Researcher: The target is a transcriptional repressor, with this sequence: METTAGPHAEPDWPTQLRAHALRVTRPRTQVLGAVREHPHASADEVHRAVRVGLPEISLQSVYVVLADLERHGLIRRIDVPASPARYETRTGDNHHHAQCVRCHRIVDVDCVVGSAPCLAPGSATGMTVLSADVLFRVICADCRENGPDSTTRAPLHVSTKE

The starting minibinder is: SGLEVLSVERDYRRKIARVKLRAARNEIEREDFREIYRFVGRNLRYFRRVEVEAYFGGPMIMFLVIRLAN

The two are predicted to dock like this:
């Protein structure tokens, strides 16, 4: 009988931390596990999840751990205007995010060109771009069906044509 | 030339610029990104972080955060 716990189990976080030049600590492994289990979680949500195993950990410590993990490339921070930042362990590929303005759910949107960054600045910009992160604000299908005027709302459509 | 600049806010202390744009189309295209990068390169390359909020003809709003080496 096939199980879901085998080769798809949680990554070896100690090995990942060392590979990214970070000492292994329990707060770091617990935060990584929480972010993996709860994609697009805020720092508050990560803190709640980590407190199950580390009851005395402060929210401030979680912010410090998240910042260190992001700086060393183990997690990605998703900036959401007028809202707490979100986090994910999915790194190293080209994808974007869409957030529903009604229910606030975030979904991944893959970049059709497949190169990183998907939003290449062109050769003559006079800039050195470190990153370009995109968030689309939309109305998801569920909220469109349940909205006050569902017949006039356009379907979620995200396109990066070339 | 499909994008209209609605506003530009500059925070020189934090080196953050905030740009609001409007497009007539319901969908974003690669030329829109190129136009945004040209605008930023001509007008805002001094800043460390440029936050772009673009309103399309449908209900879509695009938030783009560009981090620059400055």
């Amino acid at each position: 009988m096939e199980t879901t716990a085998g080769p798809h189990a949680e990554p070896d976080w100690p090995t990942q931390l060392r590979a990214h030049a970070l000492r292994v600590t329990r707060p770091r492994t617990q935060v990584l596990g929480a972010v993996r289990e709860h994609p697009h979680a805020s720092a508050d949500e990560v803190h709640r999840a980590v407190r199950v195993g580390l009851p005395e950990i402060s929210l401030q410590s979680v912010y410090v751990v998240l910042a260190d993990l992001e700086r060393h490339g183990l997690i990605r921070r998703i900036d959401v205007p007028a809202s707490p930042a979100r986090y994910e362990t999915r790194t190293g590929d080209n994808h974007h995010h869409a957030q529903c303005v009604r229910c606030h759910r975030i979904v991944d949107v893959d970049c059709v060109v497949g190169s990183a960054p998907c939003l290449a600045p062109g050769s003559a910009t006079g800039m050195t771009v470190l990153s370009a992160d995109v968030l689309f604000r939309v109305i998801c299908a569920d909220c469109r069906e349940n909205g006050p005027d569902s017949t006039t709302r356009a379907p979620l459509h995200v396109s990066t044509k070339e | 030339s499909g994008l209209e600049v609605l506003s530009v806010e500059r925070d020189y202390r934090r080196k953050i610029a905030r740009v609001k744009l409007r497009a007539a189309r319901n969908e974003i295209e690669r030329e829109d990104f190129r136009e945004i990068y040209r605008f930023v390169g001509r007008n805002l390359r001094y800043f460390r972080r440029v936050e772009v909020e673009a309103y399309f003809g449908g209900p879509m709003i695009m938030f783009l955060v560009i981090r620059l080496a400055n």

Modeller: Every structure and outcome here is a computed prediction, with no experiment to confirm it.

Researcher: Binder Gly41, in helix 1, only grazes target Thr125 and Met127. Should I expect p.Gly41Ala to leave binding intact, or change it?

Modeller: Leave it intact, by prediction. Alanine rests against target Met127 while binder Arg45 loses that contact, perhaps an even trade. The parent sequence stays, as it does unless a candidate improves on it.

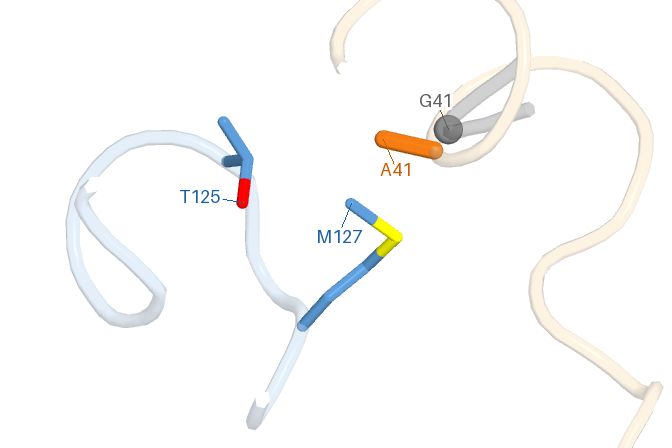
The p.Gly41Ala swap near target Thr125 and Met127, with the old residue gray, the new one orange and target residues blue. In every panel, a dashed line is a polar contact in that particular model; the description keeps to bonds found in a majority of the models.

Researcher: Binder Glu27, in a loop, brushes target Ser159. Is p.Glu27Thr a gain or a loss?

Modeller: Seemingly neither; predicted binding is a wash. Threonine finds no lasting partner, suggesting that the glutamate's faint contact contributes little.

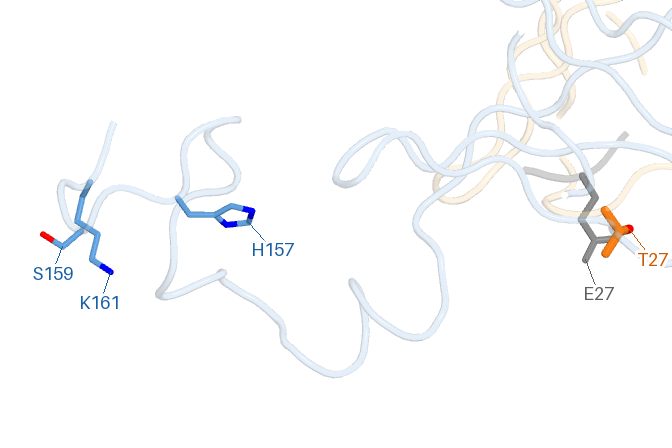
The p.Glu27Thr swap with target His157, Ser159 and Lys161.

Researcher: Binder Val65, in strand 4, pairs backbones with target Asp133. Does p.Val65Ala reduce the binder's hold?

Modeller: No, the modelled hold is unaffected. Alanine keeps the backbone hydrogen bonding, which apparently does not need valine's branched side chain.

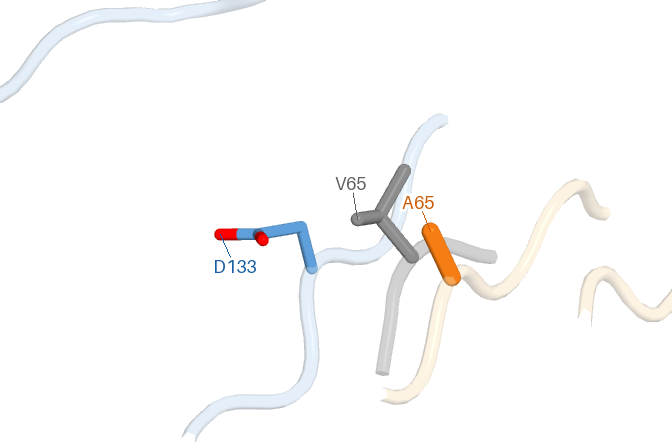
The p.Val65Ala swap beside target Asp133.

Researcher: Next door, binder Leu64 lies against target Ala132. Does the p.Leu64Phe candidate bind more tightly than the parent sequence?

Modeller: No, about as tightly, in the prediction. The ring keeps target Ala132 and also reaches Leu119 and Val134, so touching more nonpolar residues does not seem sufficient here.

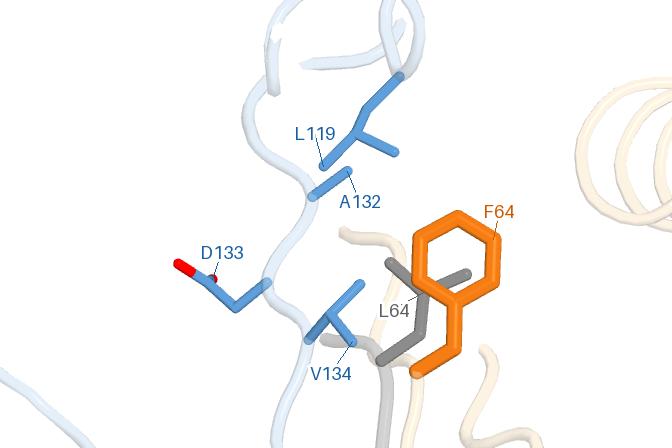
The p.Leu64Phe swap among target Leu119, Ala132, Asp133 and Val134.

Researcher: Binder Arg67, in strand 4, pairs backbones with target Leu130 and Ser131 and has further hydrogen bonding to that serine. Does p.Arg67Gln impair binding?

Modeller: No; predicted binding is left intact. Glutamine loses the extra link to the serine but preserves the backbone pairing, probably the more important part.

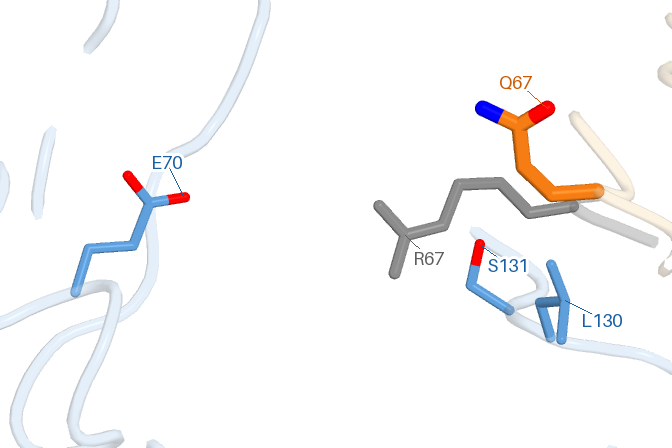
The p.Arg67Gln swap with target Glu70, Leu130 and Ser131.

Researcher: Binder Tyr37, in helix 1, touches target Leu119, Ala120 and Pro121 and hydrogen bonds to the leucine's backbone. Does p.Tyr37Phe tend to improve or spoil binding?

Modeller: It is predicted to do neither. The hydrogen bond goes with the hydroxyl, and the ring sits against target Pro121 and Ala132. Binder Phe33 also reaches target Pro117, so nonpolar contact may compensate.

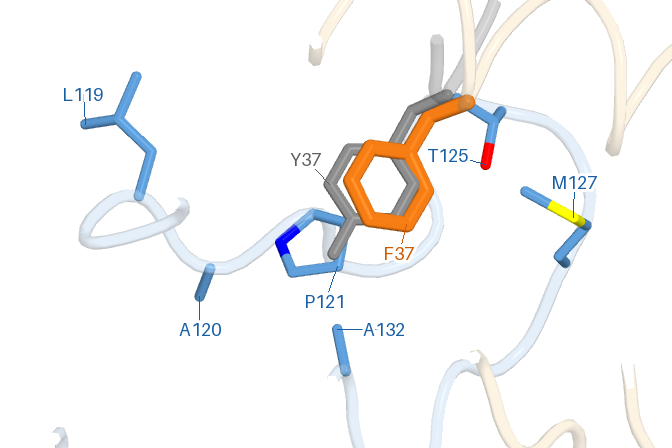
The p.Tyr37Phe swap near target Leu119, Ala120, Pro121 and Ala132.

Researcher: Binder Arg30, also in helix 1, leans on target Val113 and Glu162. Should I expect p.Arg30Met to change binding?

Modeller: Expect it to stay intact. Methionine keeps both contacts and adds target Leu119, which suggests the positive charge is dispensable in this parent sequence.

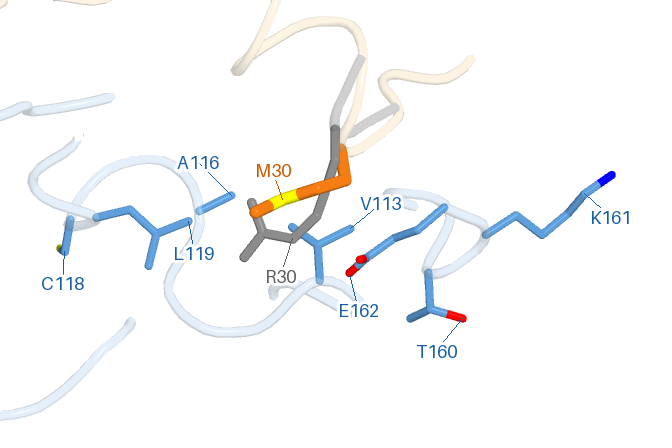
The p.Arg30Met swap with target Val113, Leu119 and Glu162.

Researcher: Is p.Arg30Trp, replacing that same arginine against target Val113 and Glu162, a gain or a loss?

Modeller: A wash, as modelled. Tryptophan touches target Val113 and Ala116, while binder Phe33 and Tyr37 shift their packing from target Leu119 to Pro117, whose backbone also hydrogen bonds with the tyrosine. This region seems to accommodate several arrangements.

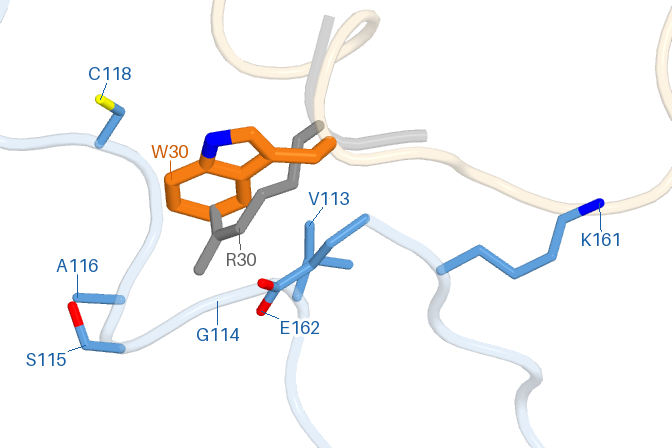
The p.Arg30Trp swap with target Val113, Ala116 and Glu162.

Researcher: Back at binder Gly41, which skims target Thr125 and Met127, does p.Gly41Leu reduce the hold?

Modeller: Yes, the predicted hold is reduced, so glycine stays. Leucine meets target Met127 and binder Tyr37 gains target Ala132, but binder Val40 and Ile66 lose target Met127 and Val129, respectively. The branched side chain may displace useful packing nearby.

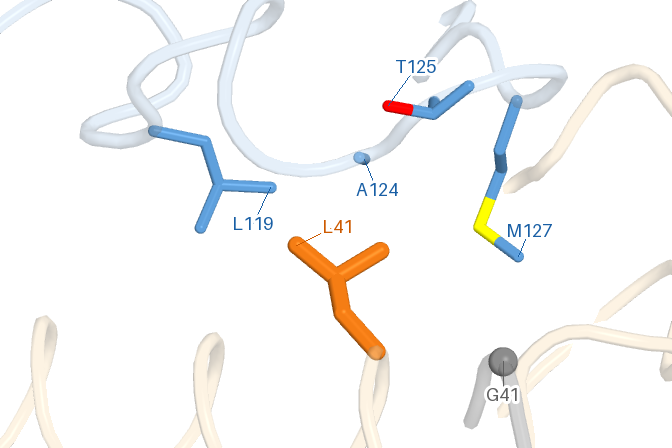
The p.Gly41Leu swap near target Leu119, Ala124, Thr125 and Met127.

Researcher: Binder Leu64 still rests on target Ala132. Does the p.Leu64Met candidate bind more tightly than the parent sequence?

Modeller: Yes, it is predicted to bind more tightly, and it becomes the parent sequence. Methionine contacts target Val134 instead, and binder Arg45 leaves target Met127. Phenylalanine reaches that valine too without benefit, so the advantage may lie in how a flexible, unbranched chain fits.

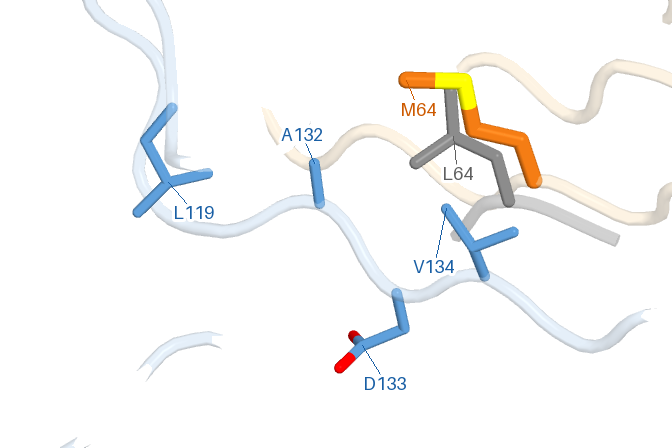
The p.Leu64Met swap among target Leu119, Ala132, Asp133 and Val134.

Researcher: Binder Asn26, in a loop, has no persistent contact with the target. Does p.Asn26Gln impair binding?

Modeller: No; computed binding is left intact, and glutamine finds no partner either. Binder Arg45 regains target Met127, binder Arg49 forms a salt bridge with target Asp79, and binder Pro59 loses target Ile139, with no evident net effect.

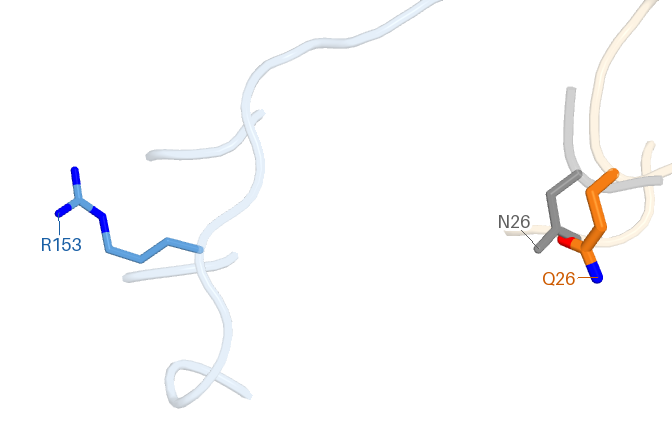
The p.Asn26Gln swap with target Arg153.

Researcher: In this parent sequence, binder Arg67 has a salt bridge to target Asp133 besides its hydrogen bonds to target Leu130 and Ser131. Does p.Arg67Leu tend to improve or spoil binding?

Modeller: It spoils predicted binding, so arginine stays. Those links all vanish, and leucine lies against target Pro121 and Ala132. Since glutamine keeps the backbone pairing and is tolerated in the earlier parent sequence, the likely cost is that leucine favors a nonpolar patch and pulls this stretch out of its pairing.

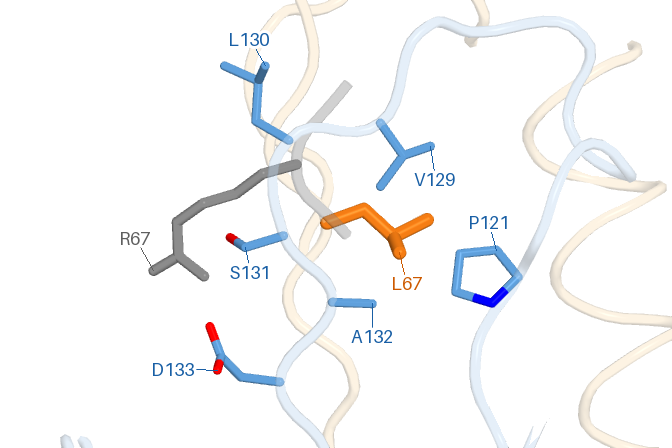
The p.Arg67Leu swap near target Pro121, Leu130, Ser131, Ala132 and Asp133.

Researcher: Should I expect p.Gly41Gln, at the binder glycine that grazes target Thr125 and Met127, to leave binding intact or change it?

Modeller: Leave it intact, the prediction says. Glutamine packs against both and hydrogen bonds to the threonine's backbone, while binder Arg45 returns to target Met127. Size alone therefore seems not to explain leucine's penalty; shape or polarity may matter, although the parent sequences differ.

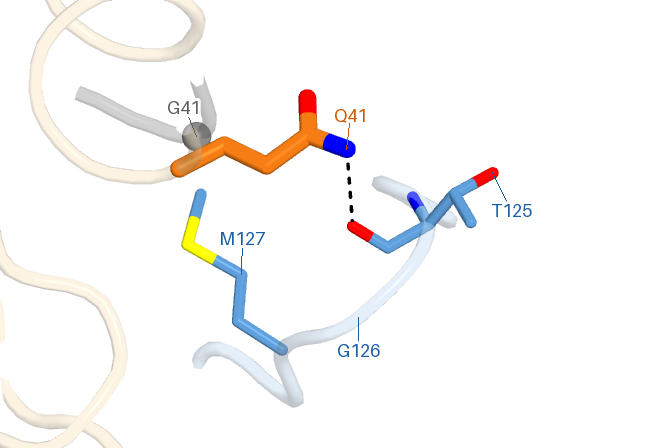
The p.Gly41Gln swap beside target Thr125, Gly126 and Met127.

Researcher: Binder Ile28, in a loop, sits against target Phe136. In your view, is p.Ile28Phe a gain or a loss?

Modeller: Seemingly neither, as computed. The ring keeps the same partner, so either hydrophobic side chain appears adequate. Binder Phe33 gains target Val134, while binder Tyr37 loses target Ala120.

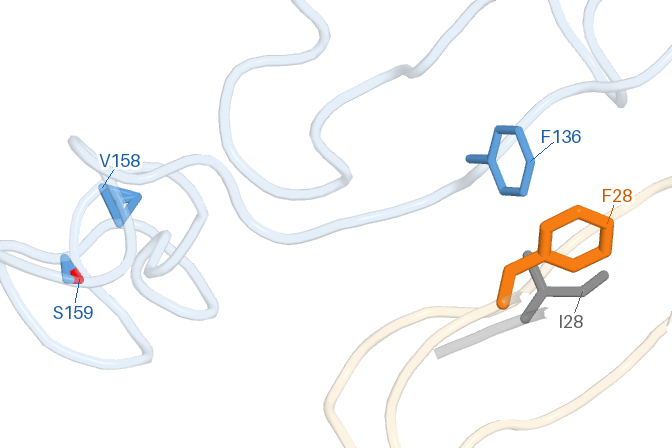
The p.Ile28Phe swap with target Phe136, Val158 and Ser159.

Researcher: Binder Arg34, in helix 1, has no regular partner on the target. Does p.Arg34Lys reduce the hold?

Modeller: No, the expected hold is unaffected. Lysine keeps the charge and likewise stays unengaged, so the interface probably changes little.

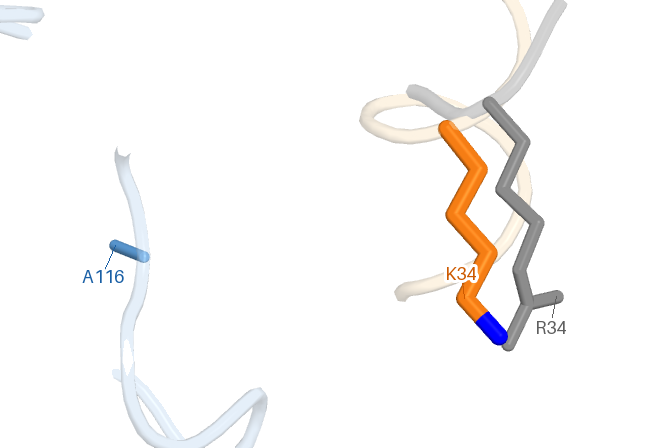
The p.Arg34Lys swap with target Ala116.

Researcher: Binder Gly57, in a loop, also lacks a stable contact. Does the p.Gly57Tyr candidate bind more tightly than the parent sequence?

Modeller: No, about as tightly, by prediction. Tyrosine does not settle on the target, so its bulk probably has nothing to work against. Binder Tyr37 loses target Ala120 without apparent cost.

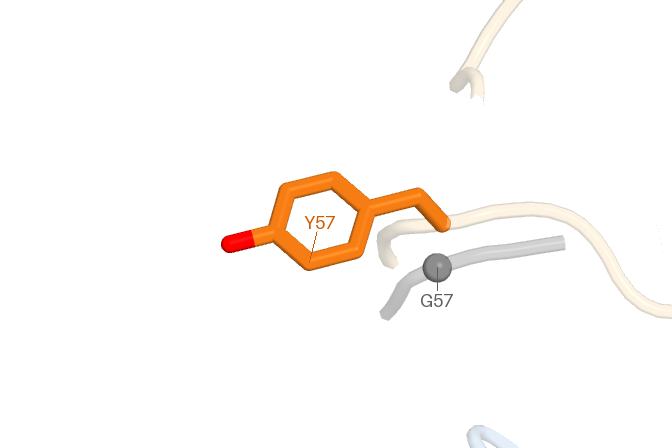
The p.Gly57Tyr swap, with no target residue near enough to draw.

Researcher: Binder Phe63, in strand 4, pairs backbones with target Leu135 and lies along target Arg137. Does p.Phe63Met impair binding?

Modeller: No; modelled binding is left intact. Methionine retains both interactions and also touches target Pro81, so an aromatic ring seems optional here.

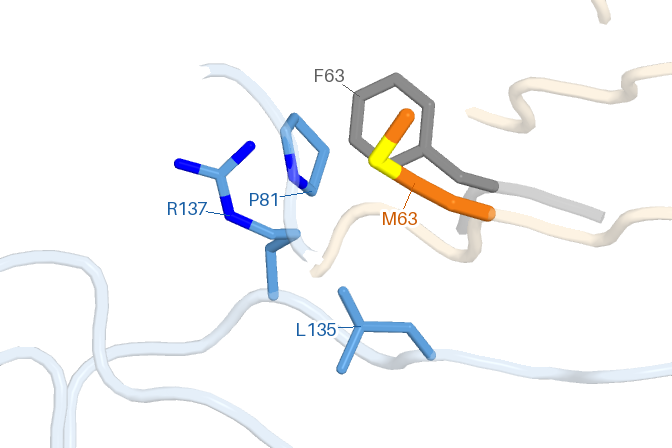
The p.Phe63Met swap among target Pro81, Leu135 and Arg137.

Researcher: Binder Pro59, in strand 4, rests against target Ile139. Does p.Pro59Arg tend to improve or spoil binding?

Modeller: It greatly improves predicted binding, and the swap is kept. Yet arginine makes no lasting target contact. Elsewhere, binder Phe33 gains target Phe136, binder Tyr37 trades target Ala120 for Ala132, and binder Arg49 forms a salt bridge with target Asp79, while binder Phe63 leaves target Arg137.

These contacts do not settle the cause. Proline restricts the backbone and lacks an amide hydrogen, so removing it may let the strand sit better. With only one replacement, that cannot be separated from an effect of arginine itself.

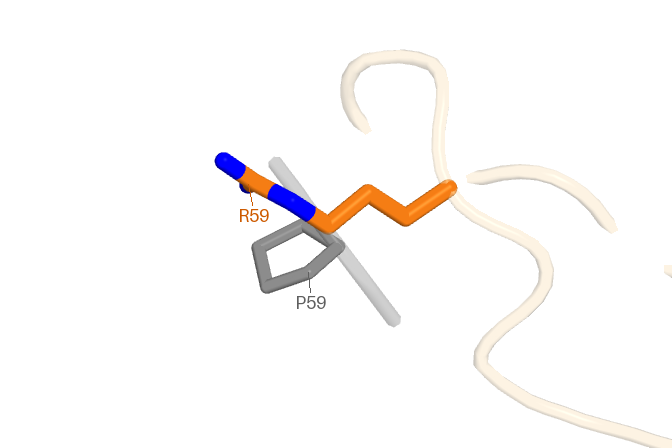
The p.Pro59Arg swap, with the old binder overlaid on the new pose and no target residue near enough to draw.

Researcher: Which design is best overall?

Modeller: The one carrying p.Leu64Met and p.Pro59Arg. Its predicted binding is far better than the starting design's, and its interface is modelled with confidence.

Its sequence is: SGLEVLSVERDYRRKIARVKLRAARNEIEREDFREIYRFVGRNLRYFRRVEVEAYFGGRMIMFMVIRLAN

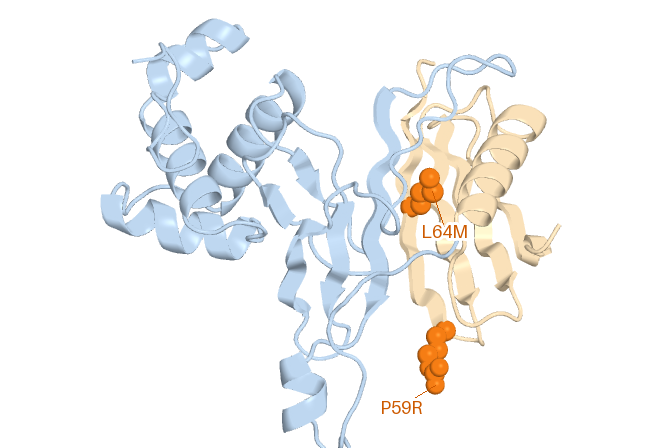
The final complex, with the target pale blue, the binder pale orange and the changed binder side chains, Arg59 and Met64, as orange spheres.

Researcher: What does this target want from a binder?

Modeller: The predictions favor a strand paired along the target's own. Binder Ile61, Phe63, Val65, Arg67 and Ala69 make backbone hydrogen bonds with the target stretch from Arg137 back to Thr128. Side chains have some latitude where that pairing survives: methionine at binder position 63, alanine at 65 and glutamine at 67 are each tolerated.

They also favor hydrophobic packing beside the strand. Binder Met62 and Met64 meet target Val134, with methionine preferred over leucine or phenylalanine at 64, while binder Ile66 and Leu68 together cover target Val129 and Met127. From the loop and helix, binder Ile28 and Phe33 meet target Phe136, and binder Tyr37 and Val40 meet target Met127. Salt bridges accompany this core, including binder Arg49 to target Asp79 and binder Arg67 to target Asp79 and Asp133, though no swap isolates a benefit from them.

Above all, the predictions favor arginine over proline at binder position 59. They disfavor leucine at binder positions 41 and 67, where new nonpolar contact appears to come at the expense of neighboring packing or backbone pairing.